# Mutational analysis of a minibinder against a Mycetocola epoxide hydrolase

The starting design is an 80-residue minibinder that sets two helices, two strands and adjoining loops against a helical stretch and neighbouring loops of an epoxide hydrolase from Mycetocola.

Target sequence: MNTSAPTPTTSAALDDLTARIRGTRLIANPWAGDSARGIPGERFARLLRTWSEDFDWRAHERRIRAYPWEIVGVGERALRVIHRRSTTPDAPTVVLLHGWPDSVLRFERVLPLLEDVNVVIPALPGFPFAPPLEGAPVSTADIAGMVAEAMTALGYARFVISAGDVGGTVAELLAAAHPERVSALHLTNLAAARAGMIDPTTATPEELAFAAVAGGWRQAHGGFVAEQATRPGTVTTILGDSPAALLAWMGEKLIDWAGSAGSFTYDDLLTWVSAVWHTGTAGTALSTYTVPVVLPARIETPTVYSAFAGDFMHAPRAFVERFVNLTALIEHPAGGHFAAWEAPAAYVEDLRRALALG

Starting design: MKLFEAEVRESQFKLTPEQREDQIEIYQNFIEYLKKRLKKVTDPENKERFKAVIEAFELAVEMAKKAKEARIFVPIVRKL

Predicted starting complex, target first:
Amino acid sequence: MNTSAPTPTTSAALDDLTARIRGTRLIANPWAGDSARGIPGERFARLLRTWSEDFDWRAHERRIRAYPWEIVGVGERALRVIHRRSTTPDAPTVVLLHGWPDSVLRFERVLPLLEDVNVVIPALPGFPFAPPLEGAPVSTADIAGMVAEAMTALGYARFVISAGDVGGTVAELLAAAHPERVSALHLTNLAAARAGMIDPTTATPEELAFAAVAGGWRQAHGGFVAEQATRPGTVTTILGDSPAALLAWMGEKLIDWAGSAGSFTYDDLLTWVSAVWHTGTAGTALSTYTVPVVLPARIETPTVYSAFAGDFMHAPRAFVERFVNLTALIEHPAGGHFAAWEAPAAYVEDLRRALALG
Amino acid sequence: MKLFEAEVRESQFKLTPEQREDQIEIYQNFIEYLKKRLKKVTDPENKERFKAVIEAFELAVEMAKKAKEARIFVPIVRKL
Repeated sequence: MNTSAPTPTTSAALDDLTARIRGTRLIANPWAGDSARGIPGERFARLLRTWSEDFDWRAHERRIRAYPWEIVGVGERALRVIHRRSTTPDAPTVVLLHGWPDSVLRFERVLPLLEDVNVVIPALPGFPFAPPLEGAPVSTADIAGMVAEAMTALGYARFVISAGDVGGTVAELLAAAHPERVSALHLTNLAAARAGMIDPTTATPEELAFAAVAGGWRQAHGGFVAEQATRPGTVTTILGDSPAALLAWMGEKLIDWAGSAGSFTYDDLLTWVSAVWHTGTAGTALSTYTVPVVLPARIETPTVYSAFAGDFMHAPRAFVERFVNLTALIEHPAGGHFAAWEAPAAYVEDLRRALALG
Repeated sequence: MKLFEAEVRESQFKLTPEQREDQIEIYQNFIEYLKKRLKKVTDPENKERFKAVIEAFELAVEMAKKAKEARIFVPIVRKL
């Protein structure tokens, strides 16, 4: 038995979740038939029924707890990581960094494709399976420091980082702070704040175009950013007390940000939502939204960039080259925001280009 | 010779009818802005970049107007 694995959910907690789902109040929803306004009401109702009637958290929990978990570091800076050392002599090392609204689970399908690589997958502070976050909110810079310390404690002097979303920002900051340690980056997006760092007097027309499109997306789909950044306490209260609310908030993003309808079965989606519910991390996962990030003007680490067509930020080559030392940009017609889950073979192919730089 | 290619991708991100009209207006205003900038561009390659981005946005506006479902249309320019 791995004593560093996440604590099992109690039978009482499972019964409580089921009771709360079955007690969901159905109120009039004028937008239930309009998928531009949230999860369609019929799909939402079916997800709730599946969750209470046909979902086996224990099976998924056993799978998750079976990974090679370690607790690394001391005290409040400790991380829980999935750490698999390769038996391959002189194997390279990769750190895989997830983001919001998900967890280490985005990498489950990638792990078996990297048996010849030392793999470290931190549960980011405030997210599912991490040690409880009990202090002030953590920033992406704090997380970068904690990851660097964990890699030292595990004995890895040099490594490649593969990341997206919040984890992508952490990767940028870690590479900038420790250029001698991070040999290459594999990124699926740059930090969202970089769109605002474009100087219109020197920008290419493609970069100006990107800013215009990104602004439109933010107006139509970006409301969660503002609410989470300015009123995290309200969001925490709502999502922490209602599994239906959590499913609506998080499930919408899993559905909308995926590259195709088939990317998540109901079982997959409910597993990721259940991970947040049972670990009580809906609130602490908002921490990085509440703390402004300071980004370096440019990151010199050799970078492989994966451009998945279904992701919501479509950075052109000129934009990416402005902010990172771009070695390769690979375009993929399939896959969205959760590309490691949605297109694991393509994700690993690009990641291996970054490993070769190291 | 042709240095850049204009494309448009229909994204999975849905819009309301009002947001579709906002997208069209934003893209049309951006086209107008780029046409003004293009008048001042002297480098031949840069002229072709501006023309390709303008073309991509013009295609995106056309597709947004014709589309059955309101969605974000993403103008794309590729270097050949």

In the loop before binder helix 1, F13 nestles among target W217, H221, W257, D311 and F312, flanked by the hydrogen-bonding binder residues Q12 and K14. The binder helices cover target P205, L208, A209 and V213, while the strands reach target A309, H314 and E331. All structures and changes in binding described here come from computational prediction, and none from laboratory measurement.

## K14->L + L15->V + R78->Y

Binder K14 hydrogen-bonds to target S35 and lies against S35 and A36, L15 grazes target A36 and A220, and R78 forms a salt bridge with target E331. Replacing all three is expected to reduce affinity sharply, so the starting design remains the running best.

L14 keeps the packing and a backbone hydrogen bond to target H221 but loses the bond to S35, V15 stays peripheral, and Y78 hydrogen-bonds to E331. Losing the charge pair may contribute, although no mutation is isolated.

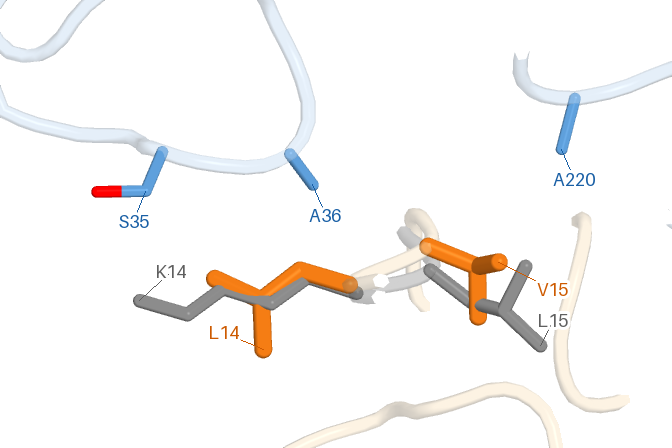
K14->L and L15->V beside target S35, A36 and A220, with old side chains in gray, new ones in orange and target residues in blue. Throughout, dashed lines are the polar contacts of just the one model drawn; a bond that most other predictions lack is treated as absent in the text.

## R9->H + Q12->I + V53->Y

Binder R9 contacts target A309 and H314, Q12 hydrogen-bonds to the target backbone at D256, A258 and G310, and V53 in helix 2 rests on target P205. The modelled interface deteriorates severely, and the mutant is set aside.

It cannot be placed reliably on the target, so its contacts are unknown. Isoleucine cannot make glutamine's side-chain hydrogen bonds, and tyrosine may crowd P205; either could contribute.

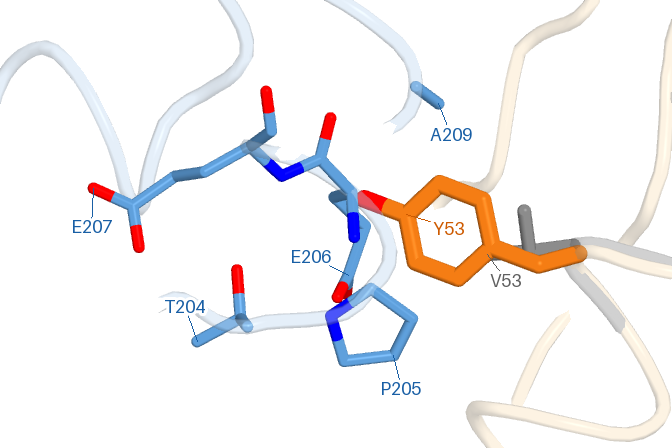
V53->Y superimposed on the earlier design's pose, near target T204, P205, E206, E207 and A209.

## I26->R

I26, in binder helix 1, only brushes target Q219. Arginine here is predicted to stabilize the complex, and this mutant becomes the running best.

R26 makes light contact with target A212, G216 and Q219. Elsewhere, binder R37 gains a hydrogen bond to the backbone of target P200, while binder Y27 eases off target V213. A long side chain with a polar tip probably suits this partly polar edge better than isoleucine.

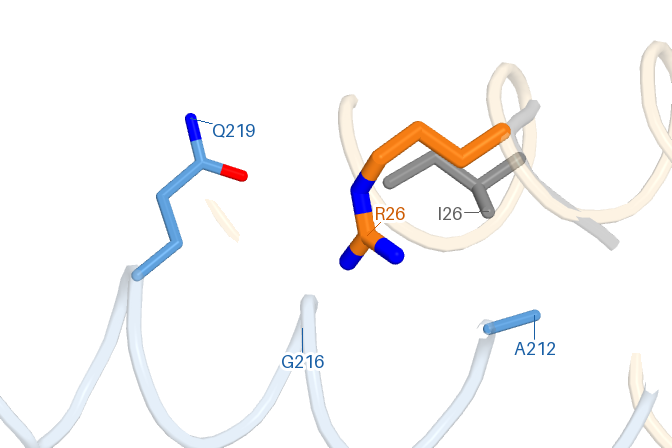
I26->R with target A212, G216 and Q219.

## T16->D + E18->W + Q19->F

Around the start of binder helix 1, T16 leans on target R37, E18 skims the same arginine, and Q19 sits against target A220. The combination is predicted to be very harmful and is not kept.

D16 adds a salt bridge with target R37, but neither W18 nor F19 holds a lasting contact. The new charge pair apparently cannot offset the other changes, which include losing the packing on A220.

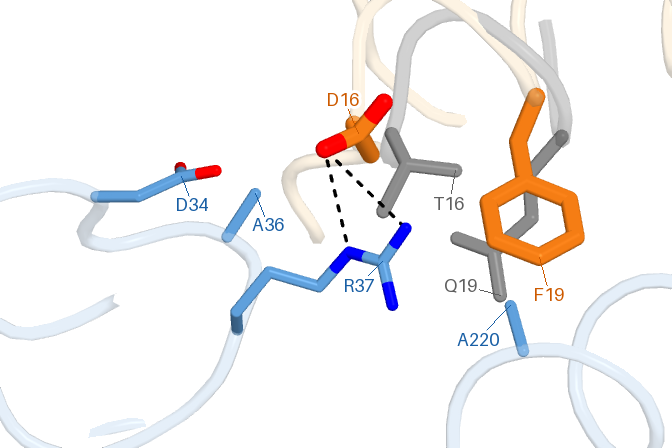
T16->D and Q19->F with target D34, A36, R37 and A220.

## R9->I

In the running best, R9 on strand 1 hydrogen-bonds to target H314 and the backbone of target A309. Isoleucine leaves expected affinity essentially unchanged, and R9 is retained.

I9 lies against H314 with neither hydrogen bond. Nonpolar contact may compensate, or these bonds may contribute little.

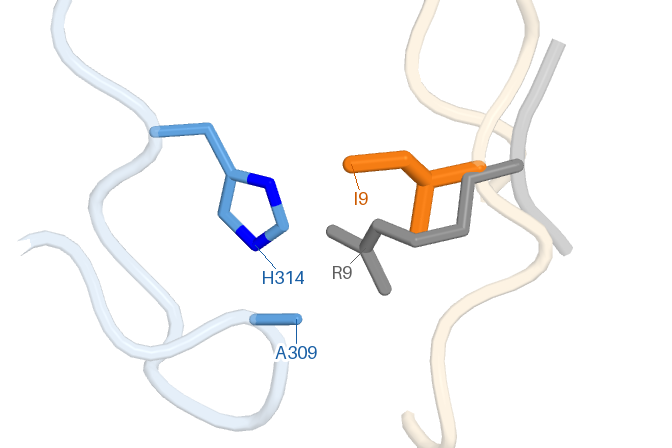
R9->I with target A309 and H314.

## T16->Q + F30->W + R49->H

Binder T16 touches target R37, F30 in helix 1 covers target L208, A209 and A212, and R49 in helix 2 meets target P205 and pairs with E206. This mutant is predicted to destabilize the complex greatly, leaving the running best as it is.

W30 loses A209 and H49 loses the salt bridge. Several polar contacts appear, including hydrogen bonds from Q16 to the backbone of target A36 and from binder Y33 to that of target P200. Tryptophan may be too bulky against the target helix, but the contacts do not single out a cause.

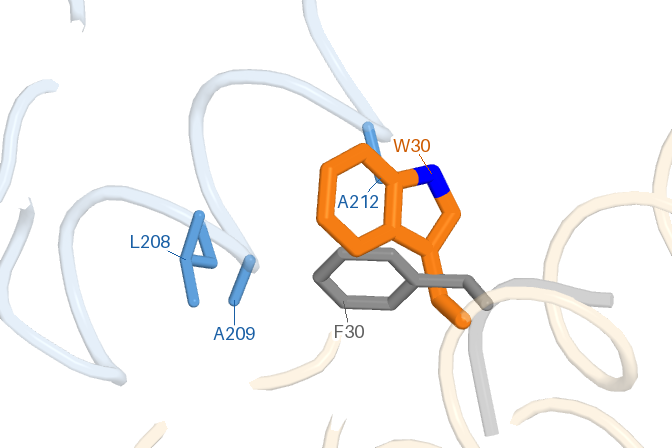
F30->W with target L208, A209 and A212.

## Y27->W + R49->L + V74->W

Binder Y27 lightly touches target V213, R49 forms its salt bridge with target E206, and V74 on strand 2 fits against target V213 and H314. A large loss of affinity is expected, and the mutations are dropped.

W27 makes no persistent contact, L49 touches target P205 and E206 without a charge pair, and W74 keeps valine's partners. Binder R37 loses its bond to target P200, suggesting that the larger rings may shift how the binder sits.

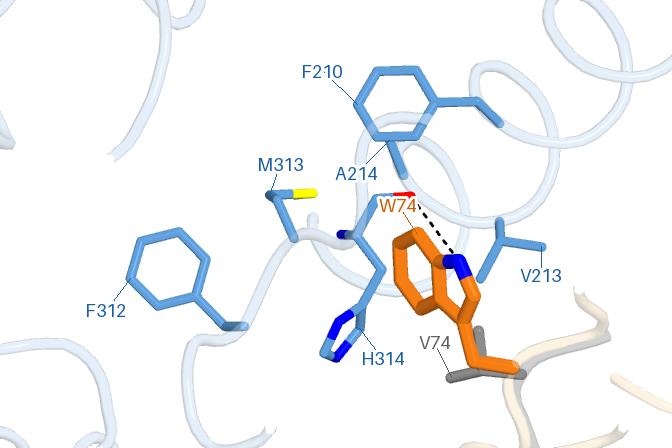
V74->W among target F210, V213, A214, F312, M313 and H314.

## N46->G

N46, in binder helix 2, has only marginal contact with target P205. Removing its side chain is predicted to be harmless but brings no gain, so it is not carried forward.

G46 has no stable contact with the target, consistent with a position that adds little to the interface.

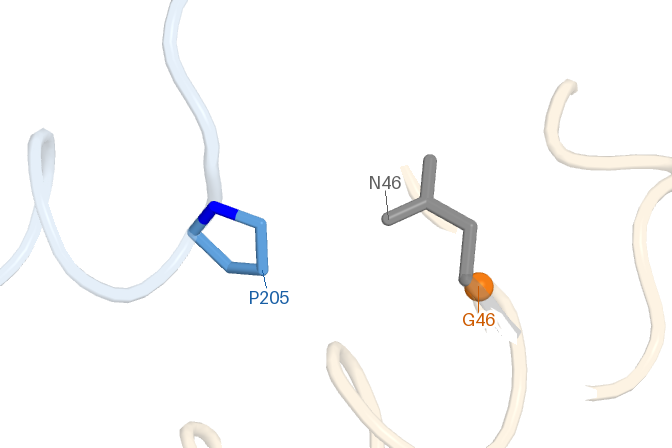
N46->G near target P205.

## Y33->I

Y33, in binder helix 1, just reaches target L208. With isoleucine the modelled interface deteriorates, and tyrosine stays.

I33 makes no consistent target contact. Its shorter reach may matter in this setting, although so faint a contact hardly explains the result.

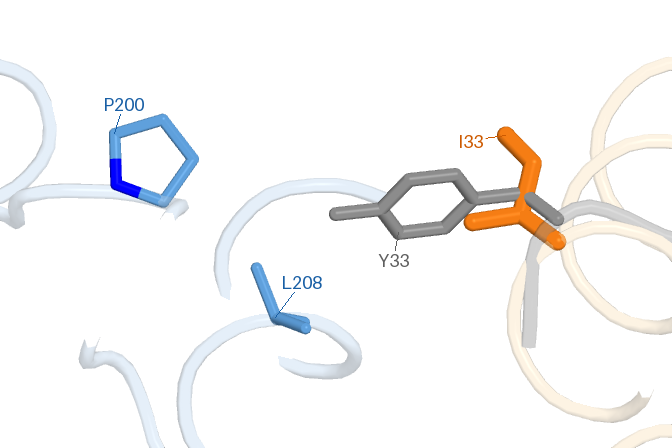
Y33->I with target P200 and L208.

## V74->F

Binder V74, which lies against target V213 and H314, is now mutated alone. Phenylalanine is expected to reduce affinity and is not adopted.

F74 retains both partners, and binder Y27 and F57 gain contact with V213, but binder R37 loses its hydrogen bond to target P200. The same loss accompanies W74, suggesting that an aromatic ring here tilts the binder at the expense of a distant contact.

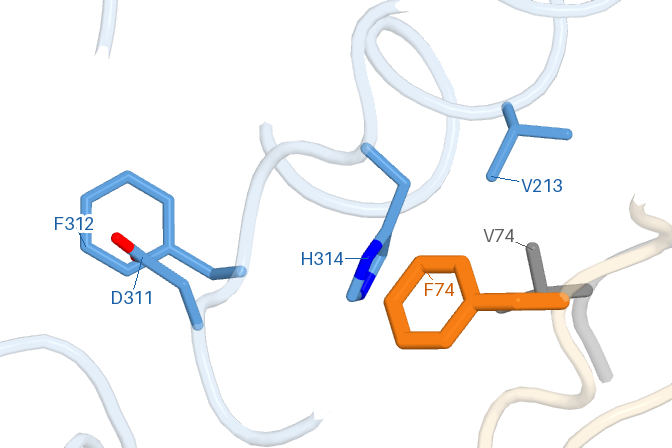
V74->F with target V213, D311, F312 and H314.

## F30->T

The ring of binder F30 spans target L208, A209 and A212. Threonine is predicted to be helpful and joins R26 in the running best.

T30 only grazes L208 and A212, but binder D22 and R26 now hydrogen-bond to target Q219, and R26 settles onto A212. The smaller residue probably lets helix 1 seat more favorably, trading local packing for contacts further along.

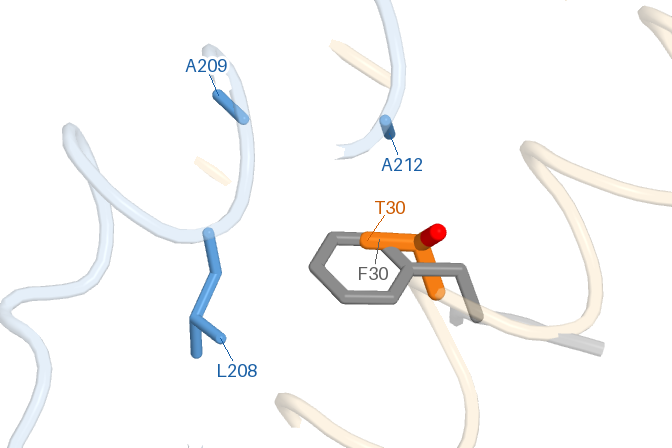
F30->T with target L208, A209 and A212.

## K51->E + V53->T + F57->L

In binder helix 2, K51 has no regular target partner, V53 rests on target P205, and F57 covers target A209 and A212. The modelled interface improves, and all three mutations enter the running best.

E51 remains off the interface, T53 keeps P205, and L57 keeps A209. Helix 1 gains packing, with R26 on target G215, Y27 on target V213 and T30 on target L208. Less bulk at position 57 may allow a closer fit, but the individual contributions are unresolved.

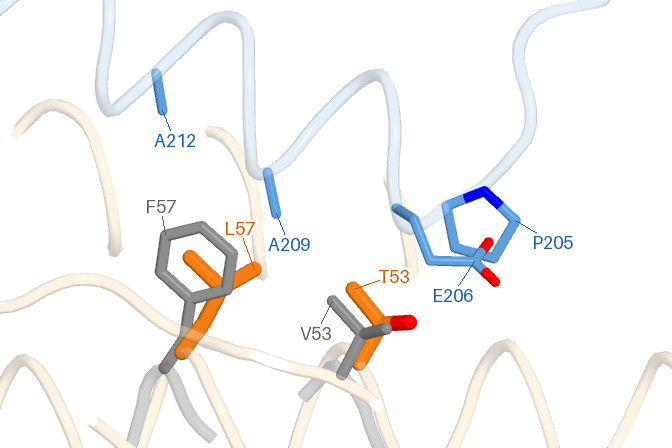
V53->T and F57->L with target P205, E206, A209 and A212.

## Y33->I alongside T30 and L57

Binder Y33 now lies against target P200 and L208 and hydrogen-bonds to the P200 backbone. In this background, isoleucine is predicted to be about neutral, and the running best keeps tyrosine.

I33 merely brushes L208, binder R26 loses its packing on target A212, and binder R37 loses a bond to the backbone of target A203. These contacts do not explain why the mutation is now tolerated; its effect appears to depend on the surrounding sequence.

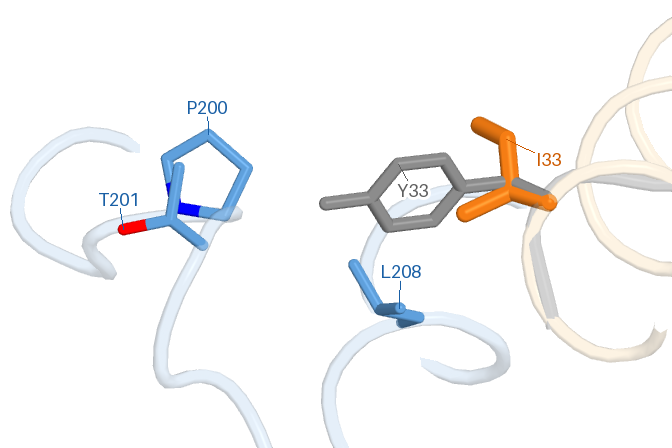
Y33->I with target P200, T201 and L208.

## K14->H

Binder K14 contacts target S35 and A36, hydrogen-bonds to S35, and bonds through its backbone to target H221. Histidine makes no appreciable difference to predicted stability and is not taken forward.

H14 preserves the packing and backbone bond but not the bond to S35, and binder R26 loosens from target A212. The S35 hydrogen bond therefore seems dispensable.

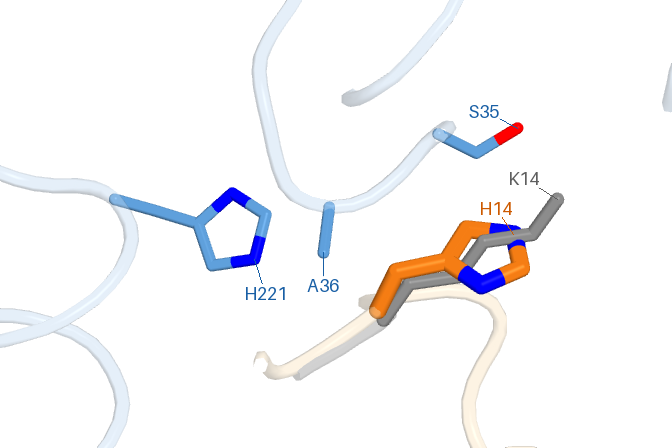
K14->H with target S35, A36 and H221.

## K14->V + D22->L + I72->T

Binder K14 engages target S35, A36 and H221, D22 hydrogen-bonds to target Q219, and loop residue I72 lies on target W217. Together the mutations are predicted to destabilize the complex strongly, and none is kept.

No dependable binding arrangement emerges. Plausible causes include the loss of D22's hydrogen bond, poorer nonpolar cover for W217, and strain from a beta-branched valine beside binder F13.

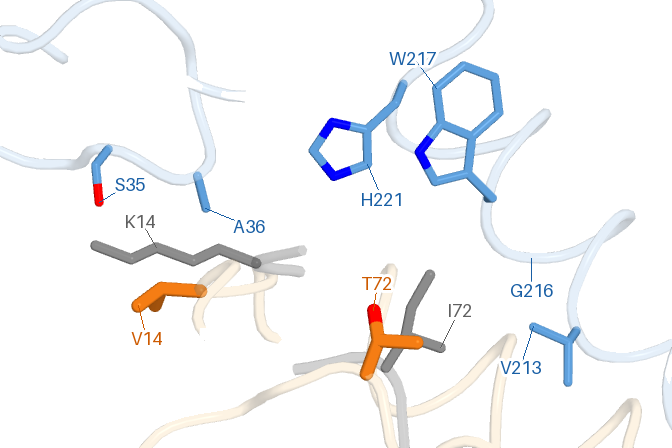
K14->V and I72->T superimposed on the earlier design's pose, with target S35, A36, V213, G216, W217 and H221.

## R49->D

Binder R49 lies across target P205 and E206, forming a salt bridge with the latter. Reversing its charge is expected to leave affinity about the same, and the running best is unchanged.

D49 still touches P205 but brings a negative charge near E206. Solvent may screen this pair, and the tolerance suggests that salt-bridge loss alone does not account for the earlier H49 and L49 mutants.

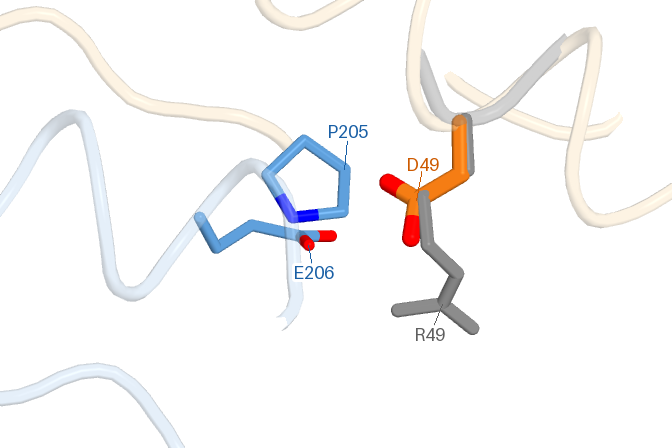
R49->D with target P205 and E206.

## The final design and the target's preferences

The best design overall carries I26->R + F30->T + K51->E + V53->T + F57->L. Its interface is modelled with confidence, and the mutations together are expected to enhance affinity greatly over the start.

Final design: MKLFEAEVRESQFKLTPEQREDQIERYQNTIEYLKKRLKKVTDPENKERFEATIEALELAVEMAKKAKEARIFVPIVRKL

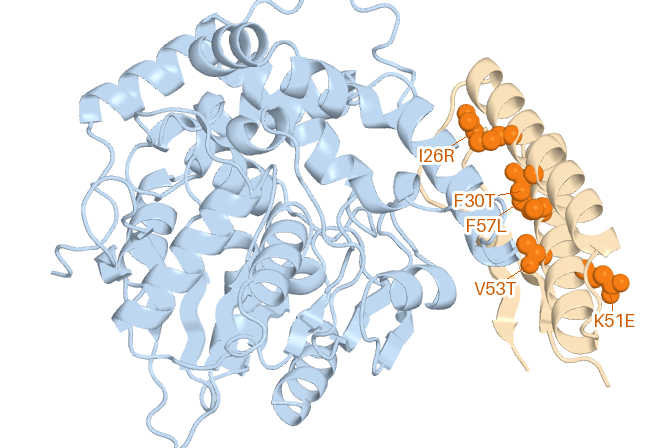
The whole final complex, with the target in pale blue, the binder in pale orange and side chains that differ from the start as orange spheres.

The predictions favor a binder that retains aromatic F13 among target W217, W257 and F312, polar Q12 against the target backbone, and nonpolar I72 on W217, although no single mutant tests these positions. Along the target helix, they favor a long polar residue at binder position 26, reaching target Q219 alongside binder D22, and a small one at position 30 facing target L208. Moderately sized T53 and L57 fit over target P205 and A209, with support only as a set that includes E51.

Binder positions 9, 14, 46 and 49 each tolerate the single substitution tried, while tyrosine is the safer choice at 33. The predictions chiefly disfavor aromatic bulk at binder positions 30 and 74, where compact threonine and valine appear to let the rest of the interface settle against the target.